Tuning a nanobody against the arsenate reductase ArsC

The target is ArsC: MEAPDHQMKSDSASSSAGKKKVLFLCTHNSARSQMAEGLLRAMYGDRYEAYSAGVDPTAVDPRAVRAMSEIGIDISGQRSKSTQEFLDTVFDQAVTVCDRARQACPICSTEIELPARTPRAREVIHRSFLDPAATRGSKEEEMQAFRKVRDEMKDWISQTFGDDGRTLFSP

The starting nanobody is: QLQLVESGGGLVQAGGSMRLSCAASGTFRGYVAGWHRQAPGKQRELVAKIDKPKGDYDDSVKGRFTISRDNTKNTVYLQMNSLKVEDTAVYYCAAIIRGPHEREYWGQGTQVTVSS

Structure prediction before any mutation:
């Protein structure tokens, strides 16, 4: 029973009530959005409340947990969650990290059949990353796919949410 | 970060007209701007969008609603004529910039209520 609303971790002890809420969205909330949640919380949790969800949740991928632990970030307590848990919440930012979540474009054609159950956000950012779980091969090849996506996301998160990037745009 | 603020909503009798405004904190140039609505118990749906001077409309409002843009005032308008009870919804302004750093900006919404 892993509910993010009753964690005894230091989320409330480290920040003011004015933190920006950021939601990472992917289809299954198993790998990419979970790693992004962990990265934002670890790197910039003093300014952001990080969340993640999916339209068809499954379970947190153990390879994502392993990839994150290799850089000192523990996401083993995170859970795969439905976007329905957040429909009454307005986020400051939502980030779609996979193509399926991006395809639910609110201003585009009404021919898209994806669920229109995306939580509300004042700003929606679309940044798709390759699905690390789609790589086939040895266990090491699979893990390299997760590490590659983890590192690409870390760089992007630093550029997008970093104080230095916000205050002193990084070259 | 583009901030969008809707105004002009309220109560109107069926058959009446209403104009919604969406003021932006910066330019709409380079954006596809539009209006969406969400009726009670329904999913949010696209009503109208404007990319260039041409507006595109959902079939349910075609001929009754007109979207327009004034880039000198950074404002997008939705003129709604021949209103029906079925048009009752919260109306949201949105702006999307396409490209490798695609972003969407959304207003907080304005209520439109059409009474019989």
């Amino acid at each position: 029973m892993e509910a993010p609303d009753h964690q005894m971790k230091s989320d409330s002890a480290s920040s003011s009530a004015g933190k920006k809420k950021v939601l990472f969205l992917c289809t299954h909330n198993s790998a990419r959005s979970q790693m992004a949640e962990g990265l934002l919380r670890a790197m910039y949790g003093d300014r952001y409340e990080a969340y993640s969800a999916g339209v068809d949740p499954t379970a947190v991928d153990p390879r994502a947990v392993r990839a994150m632990s290799e850089i000192g970030i523990d996401i083993s307590g995170q859970r795969s969650k439905s976007t329905q848990e957040f429909l009454d919440t307005v986020f400051d930012q939502a980030v779609t990290v996979c193509d399926r979540a991006r395809q639910a474009c609110p201003i585009c054609s009404t021919e898209i059949e994806l669920p229109a159950r995306t939580p509300r956000a004042r700003e929606v950012i679309h940044r798709s990353f390759l699905d690390p779980a789609a790589t086939r091969g040895s266990k090491e090849e699979e893990m390299q796919a997760f590490r590659k996506v983890r590192d690409e996301m870390k760089d992007w998160i630093s550029q997008t949410f970093g104080d230095d990037g916000r205050t002193l745009f990084s070259p | 970060q583009l901030q969008l603020v809707e105004s002009g909503g309220g109560l109107v009798q069926a058959g009446g007209s209403m104009r919604l405004s969406c003021a932006a904190s910066g330019t709409f140039r380079g954006y596809v701007a539009g209006w969406h609505r969400q009726a009670p118990g329904k999913q949010r749906e696209l009503v109208a969008k404007i990319d260039k001077p041409k507006g595109d409309y959902d079939d349910s409002v075609k001929g009754r609603f007109t979207i327009s843009r004034d880039n000198t005032k950074n404002t997008v308008y939705l003129q709604m004529n021949s209103l029906k009870v079925e048009d009752t919804a919260v109306y949201y302004c949105a702006a999307i910039i396409r490209g490798p750093h695609e972003r969407e900006y959304w207003g907080q919404g304005t209520q439109v209520t059409v009474s019989s």

The site combines a target strand, Glu123 to Arg127, with a loop carrying Pro106 and Ile107. The nanobody's third binding loop, CDR3, pairs with the strand through backbone hydrogen bonds, while nearby side chains meet the target loop.

All structures and binding effects here are computed predictions, not measurements. Numbering runs sequentially along each chain instead of following an antibody scheme. Each round mutates the running best nanobody, initially the starting one.

Problem: CDR3's Glu104 lies against target Val124 and His126, hydrogen bonding to His126 and the Val124 backbone. What does Glu104Val do?

Solution: It is predicted to impair binding severely and is dropped. No reliable complex emerges, perhaps because this version of CDR3 depends on the glutamate's hold on target His126.

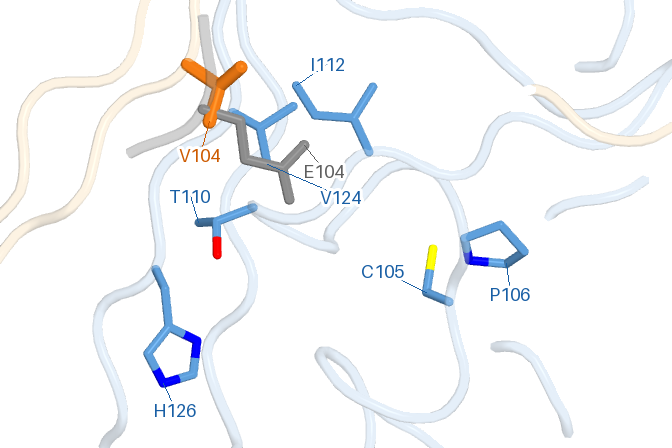
Glu104Val near target Val124 and His126, with the old side chain gray, the new one orange and target residues blue. Throughout, dashed lines are the polar contacts of just the one model drawn; the text goes by what most predictions agree on, which may be fewer bonds.

Problem: In CDR3, Ile96 touches target Ile107, while His101 has no steady partner. How do Ile96Ala and His101Asp fare together?

Solution: The pair is predicted to improve binding and becomes the running best. Ala96 still touches target Ile107, while Asp101 forms a salt bridge with target Arg127 and a hydrogen bond to target Trp156. Pairing opposite charges plausibly helps, though neither mutation is tested alone.

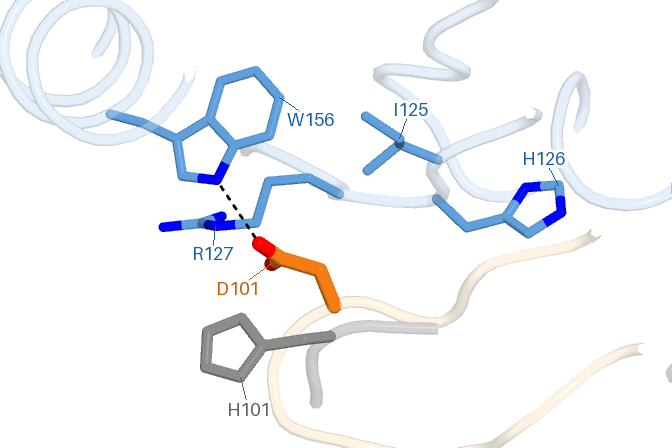
His101Asp beside target Ile125, Arg127 and Trp156.

Problem: Asp58 in CDR2 grazes target Ile112, and Ala95 in CDR3 grazes target Ile107. CDR3's Arg103 forms a salt bridge with target Glu123 and rests on Ile125. What follows from Asp58Ile, Ala95Gly and Arg103Ser?

Solution: The set is expected to hurt badly and is discarded. The nanobody's placement becomes uncertain. Serine lacks arginine's charge and reach, which is one possible cause.

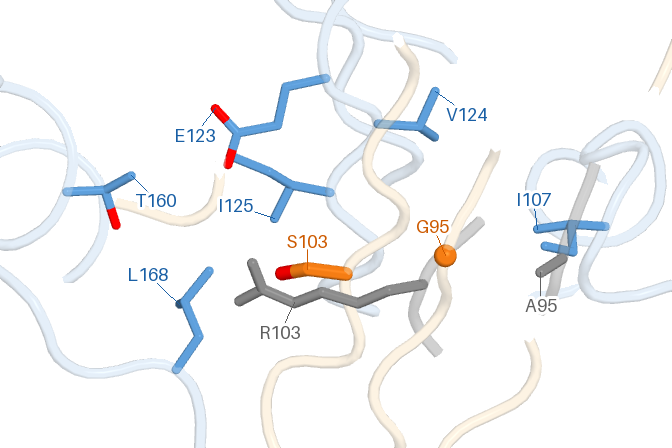
Arg103Ser and Ala95Gly with target Ile107, Glu123 and Ile125.

Problem: Glu104 now touches target Cys105, Val124 and His126, and its neighbor Tyr105 hydrogen bonds to target Glu123. What about Glu104Phe with Tyr105Lys?

Solution: This is predicted to be very damaging, so the running best stands. Phe104 keeps the backbone bond but lies against target Pro106 and Ile107, and Lys105 touches target Glu123 without a hydrogen bond. The nanobody shifts, with Arg103 reaching target Leu168 and Glu102 losing its packing against target His126. The new contacts apparently cannot replace those along the strand.

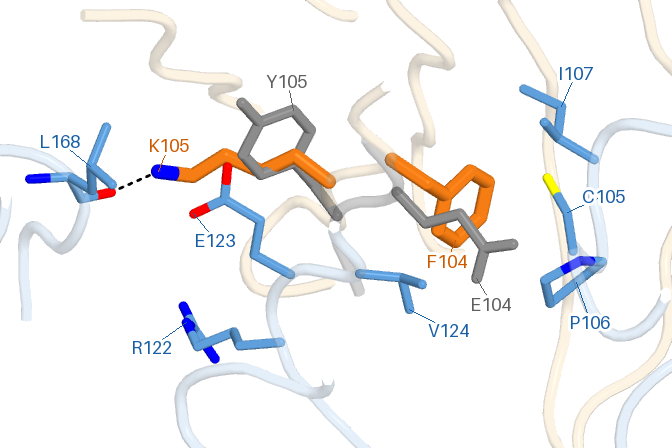
Glu104Phe and Tyr105Lys among target Pro106, Ile107, Glu123 and Val124.

Problem: Val32 in CDR1 touches target Ile107, Lys49 in CDR2 hydrogen bonds to the backbone of target Ser109, and Glu104 holds the strand. What do Val32Trp, Lys49Asn and Glu104Phe bring?

Solution: They are predicted to impair binding greatly and are left behind. With no dependable structure, crowding by two large rings is only a guess.

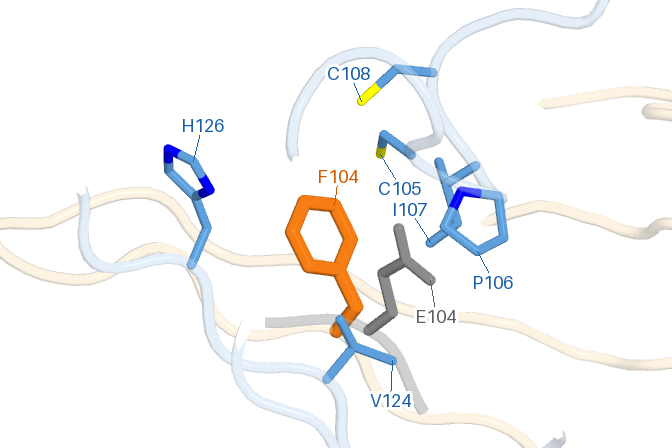
Glu104Phe near target Pro106, Ile107 and His126.

Problem: Asp58 brushes target Ile112, and Tyr105 bonds to target Glu123. How does the design respond to Asp58Thr and Tyr105Asp?

Solution: Heavy damage to binding is predicted, and neither is kept. No clear docking is found. Aspartate may repel target Glu123, though its effect is not isolated.

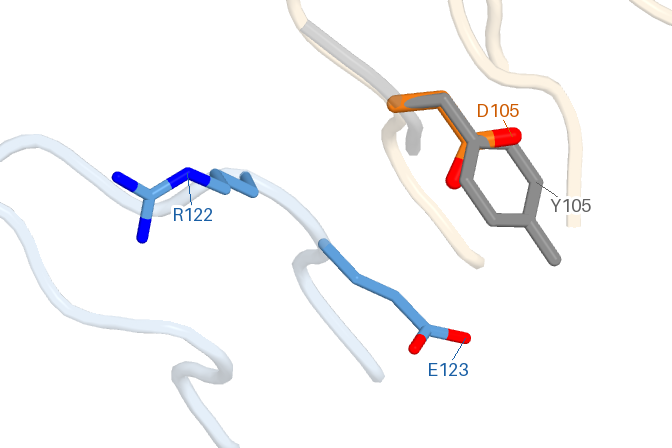
Tyr105Asp, overlaid on the earlier pose, beside target Arg122 and Glu123.

Problem: Ala96 sits against target Ile107. What happens with the much larger side chain of Ala96Phe?

Solution: It is predicted to be tolerated, with no real gain, so alanine stays. The ring touches target Cys105, Ile107 and Cys108, the nanobody shifts, and its His36 hydrogen bonds to the backbone of target Pro106. The contacts do not explain why these additions yield nothing.

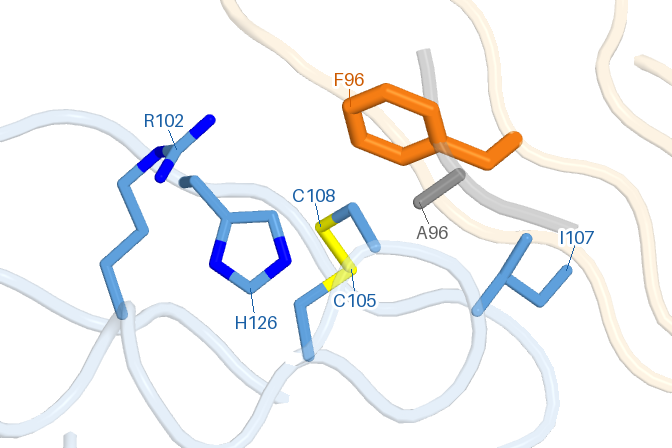
Ala96Phe with target Cys105, Ile107 and Cys108.

Problem: Tyr57 in CDR2 skims target Ile112, while Arg103 and Glu104 engage the target strand from Glu123 to His126. Where do Tyr57Phe, Arg103Gly and Glu104Ile lead?

Solution: They are expected to hurt considerably and are dropped. The complex is unresolved, possibly because two polar contacts vanish while glycine loosens the loop.

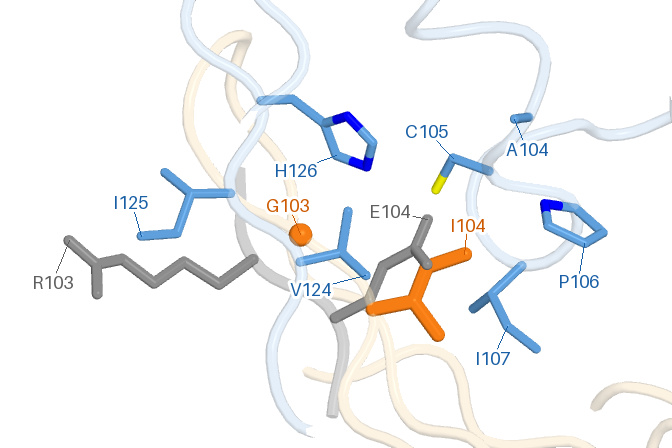
Glu104Ile and Arg103Gly, overlaid on the earlier pose, near target Val124, Ile125 and His126.

Problem: Asp58 scarcely reaches target Ile112, and Glu104 pairs with the backbone of target Val124. What comes of Asp58Asn and Glu104Pro?

Solution: The pair is predicted to be highly damaging and is set aside. No trustworthy arrangement appears. Proline has no backbone amide hydrogen and suits strands poorly, so it may disrupt the pairing.

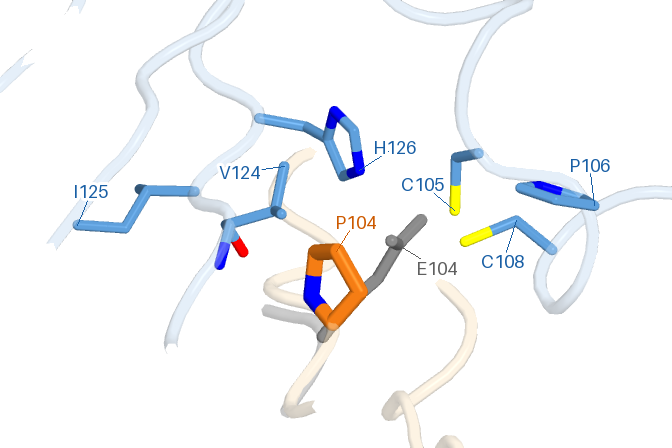
Glu104Pro, overlaid on the earlier pose, by target Val124 and His126.

Problem: Tyr57 lightly touches target Ile112, and Arg103 pairs with target Glu123. What is the effect of Tyr57Leu and Arg103Tyr?

Solution: Binding is predicted to be sharply impaired, leaving the running best unchanged. Placement is again uncertain. Tyrosine offers bulk but no positive charge, so the missing salt bridge may matter.

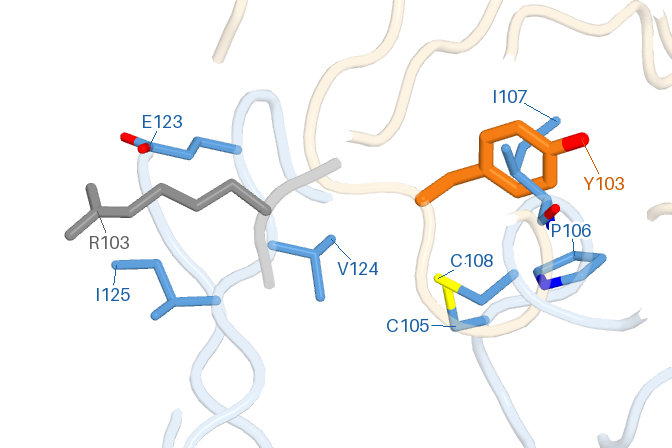
Arg103Tyr, overlaid on the earlier pose, with target Glu123 and Ile125.

Problem: CDR3's Glu102 forms a salt bridge with target Arg102 and meets target His126 through packing and a backbone bond. How does Glu102Ile fare?

Solution: It is predicted to be advantageous and joins the running best. The salt bridge goes, both His126 contacts remain, and the nanobody's Asp101 now touches target Ile125. Isoleucine favors strand geometry and is cheaper to strip of water, which may outweigh the lost charge pair.

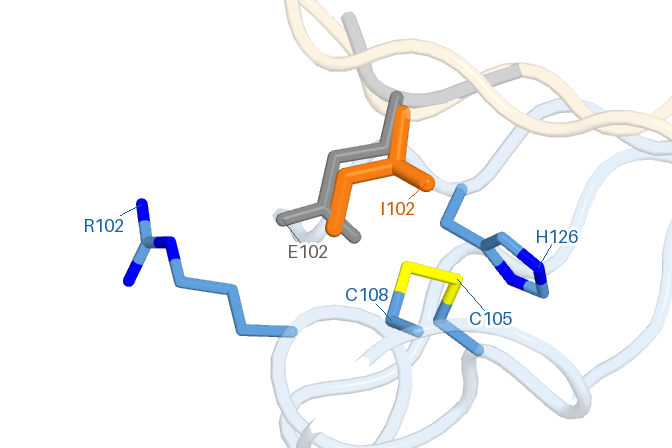
Glu102Ile beside target Arg102 and His126.

Problem: Val32 now only grazes target Ile107, Glu104 touches target Pro106, Val124 and His126, and Tyr105 bonds to target Glu123. What do Val32Ile, Glu104Val and Tyr105Gln do together?

Solution: They are expected to help, and all are carried forward. Ile32 covers target Pro106 and Ile107, Val104 retains just the backbone bond to target Val124, and Gln105 preserves the bond to target Glu123. The nanobody shifts: Gln43 moves from target Ala116 to Leu114, Lys49 meets target Ile107, and Arg98 meets target Pro106. Glu104Val alone was predicted to be very damaging earlier, so the changed surroundings probably compensate.

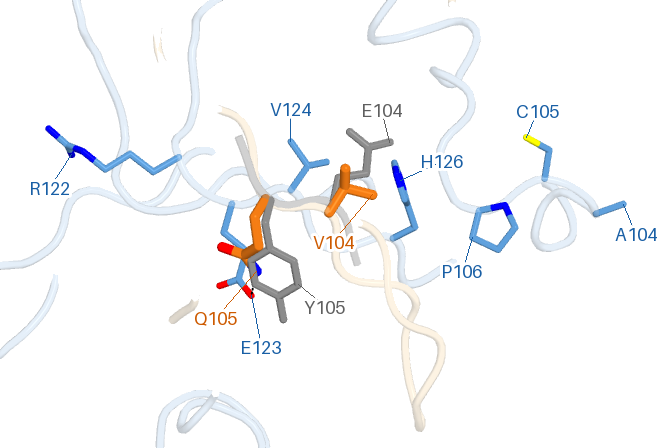
Glu104Val and Tyr105Gln with target Pro106, Glu123, Val124 and His126.

Problem: Gly34 in CDR1 brushes target Ile107, while Asp101 engages target Ile125, Arg127 and Trp156. What about Gly34Arg and Asp101Ser?

Solution: The pair is predicted to impair binding severely and is rejected. No convincing complex forms. The lost salt bridge, crowding by arginine, or both could be responsible.

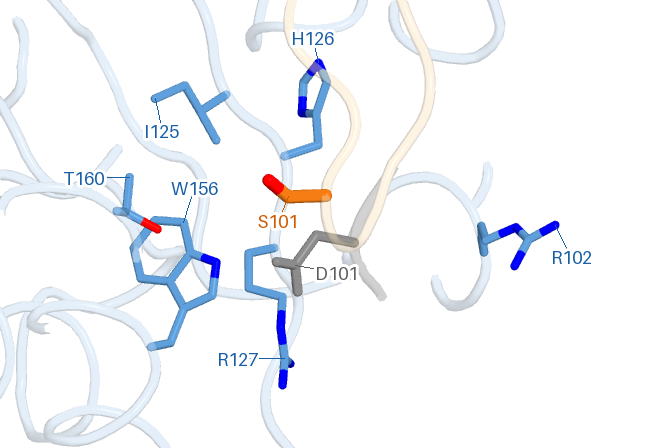
Asp101Ser near target Ile125, Arg127 and Trp156.

Problem: Asp101 and Arg103 form salt bridges with target Arg127 and Glu123, respectively. What follows from Asp101Thr and Arg103Leu?

Solution: This is expected to hurt greatly, and the running best holds. The nanobody finds no definite position, plausibly because both charge pairs help align it on the strand.

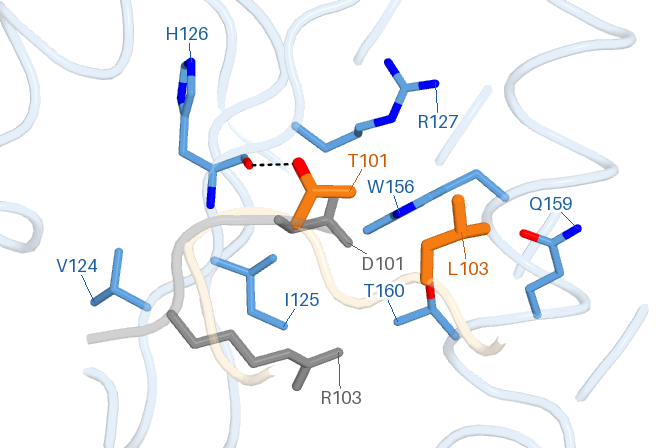
Asp101Thr and Arg103Leu with target Ile125, Arg127 and Trp156.

Problem: Tyr31 in CDR1 has no steady partner, Ala94 in CDR3 touches target Ile107, and Arg103 meets target Glu123 and Ile125. How do Tyr31Phe, Ala94Val and Arg103Leu fare?

Solution: They are predicted to be very damaging and are not kept. No reliable structure results. Leucine cannot supply the salt bridge, and valine might crowd target Ile107.

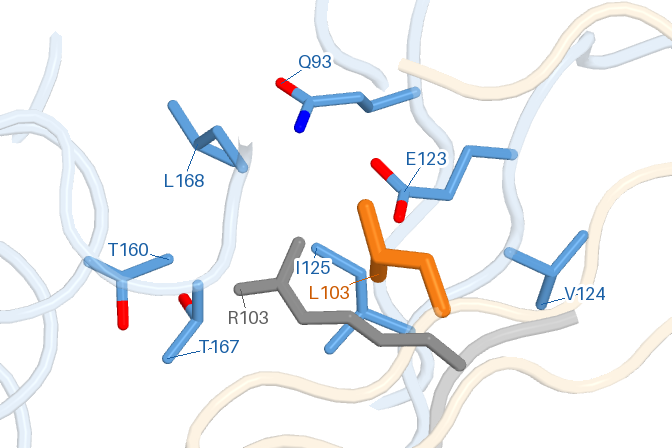
Arg103Leu, overlaid on the earlier pose, beside target Glu123 and Ile125.

Problem: Ile102 now lies against target Arg102, Pro106 and His126. What does Ile102Thr change?

Solution: Binding is predicted to be greatly impaired, so isoleucine stays. Threonine keeps only the packing and backbone bond with target His126. Elsewhere, the nanobody's Gln38, Gln43 and Ala94 lose contacts with target Ala116, Leu114 and Ile107, respectively. Threonine also favors strands but is shorter than isoleucine or glutamate, suggesting that reach matters here.

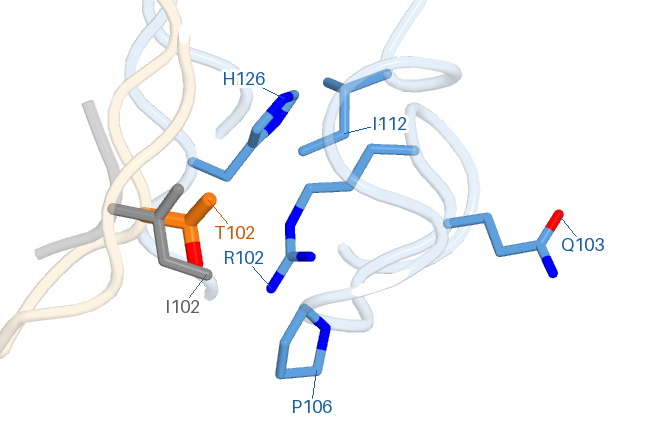
Ile102Thr among target Arg102, Pro106 and His126.

Problem: Gly26 in CDR1 makes no lasting contact, while Arg103 holds target Glu123 and Ile125. What comes of Gly26Asn and Arg103Asn?

Solution: The pair is expected to hurt badly and is dropped. The docking is uncertain, and the loss of arginine's charge and length is again the likelier cause.

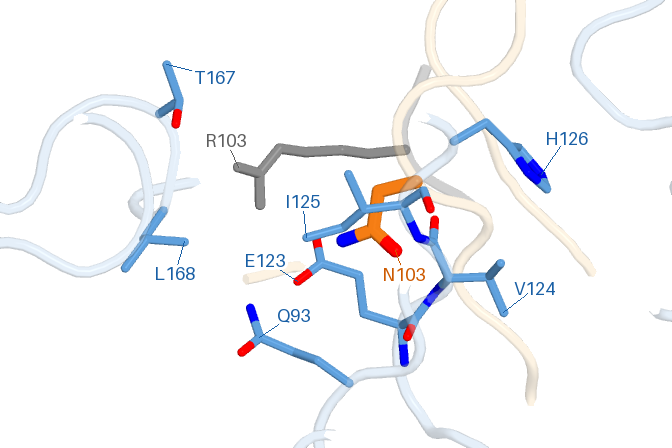
Arg103Asn, overlaid on the earlier pose, near target Glu123 and Ile125.

Problem: Gly34 sits just within reach of target Ile107. What does Gly34Glu do?

Solution: It is predicted to be strongly damaging, and glycine remains. Glu34 finds no steady partner and the nanobody shifts. Its Tyr92 gains a hydrogen bond to target Arg120, but Ile32 leaves target Pro106, and Leu46 and Lys49 leave target Ile107. A long, charged side chain probably disturbs the seating of this nonpolar loop, as arginine may have done.

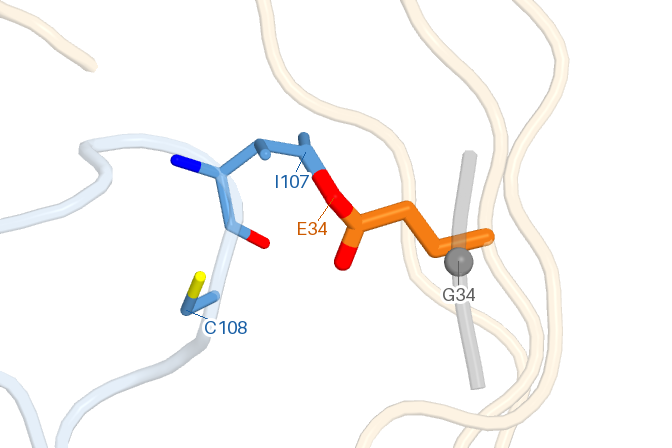
Gly34Glu beside target Ile107 and Cys108.

The overall best carries Val32Ile, Ile96Ala, His101Asp, Glu102Ile, Glu104Val and Tyr105Gln. Together they are predicted to improve binding greatly over the start, with a confidently modelled interface.

Its sequence is: QLQLVESGGGLVQAGGSMRLSCAASGTFRGYIAGWHRQAPGKQRELVAKIDKPKGDYDDSVKGRFTISRDNTKNTVYLQMNSLKVEDTAVYYCAAAIRGPDIRVQWGQGTQVTVSS

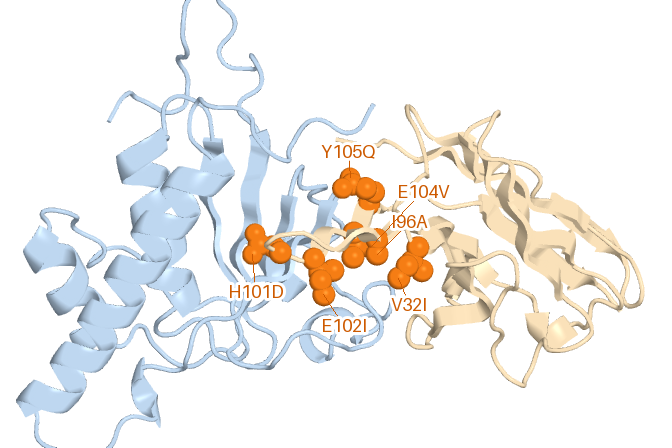
The final complex, with the target pale blue, the nanobody pale orange and side chains that differ from the start as orange spheres.

The predictions favor a binder that pairs with ArsC's backbone, using positions 102, 104, 106 and 108 to meet target His126, Val124, Arg122 and Arg120. Along this stretch they favor complementary charges: Asp101 facing target Arg127 and Trp156, and Arg103 facing target Glu123. Every variant replacing either fares far worse, though always alongside other mutations.

At position 102, nonpolar isoleucine is preferred over glutamate and the shorter threonine. Position 105 appears to suit a neutral hydrogen bond partner for target Glu123, such as glutamine or tyrosine. Position 104 depends on context: valine is favored only with accompanying changes, and variants carrying phenylalanine, isoleucine or proline there all fare poorly.

Around target Pro106 and Ile107, the favored surface is largely nonpolar, with Ile32 and Leu46 beside the small Gly34, Ala94 and Ala96. Extra bulk at 96 brings no predicted gain. The predictions argue against long, charged residues at 34, and against giving up the charges that flank Ile102.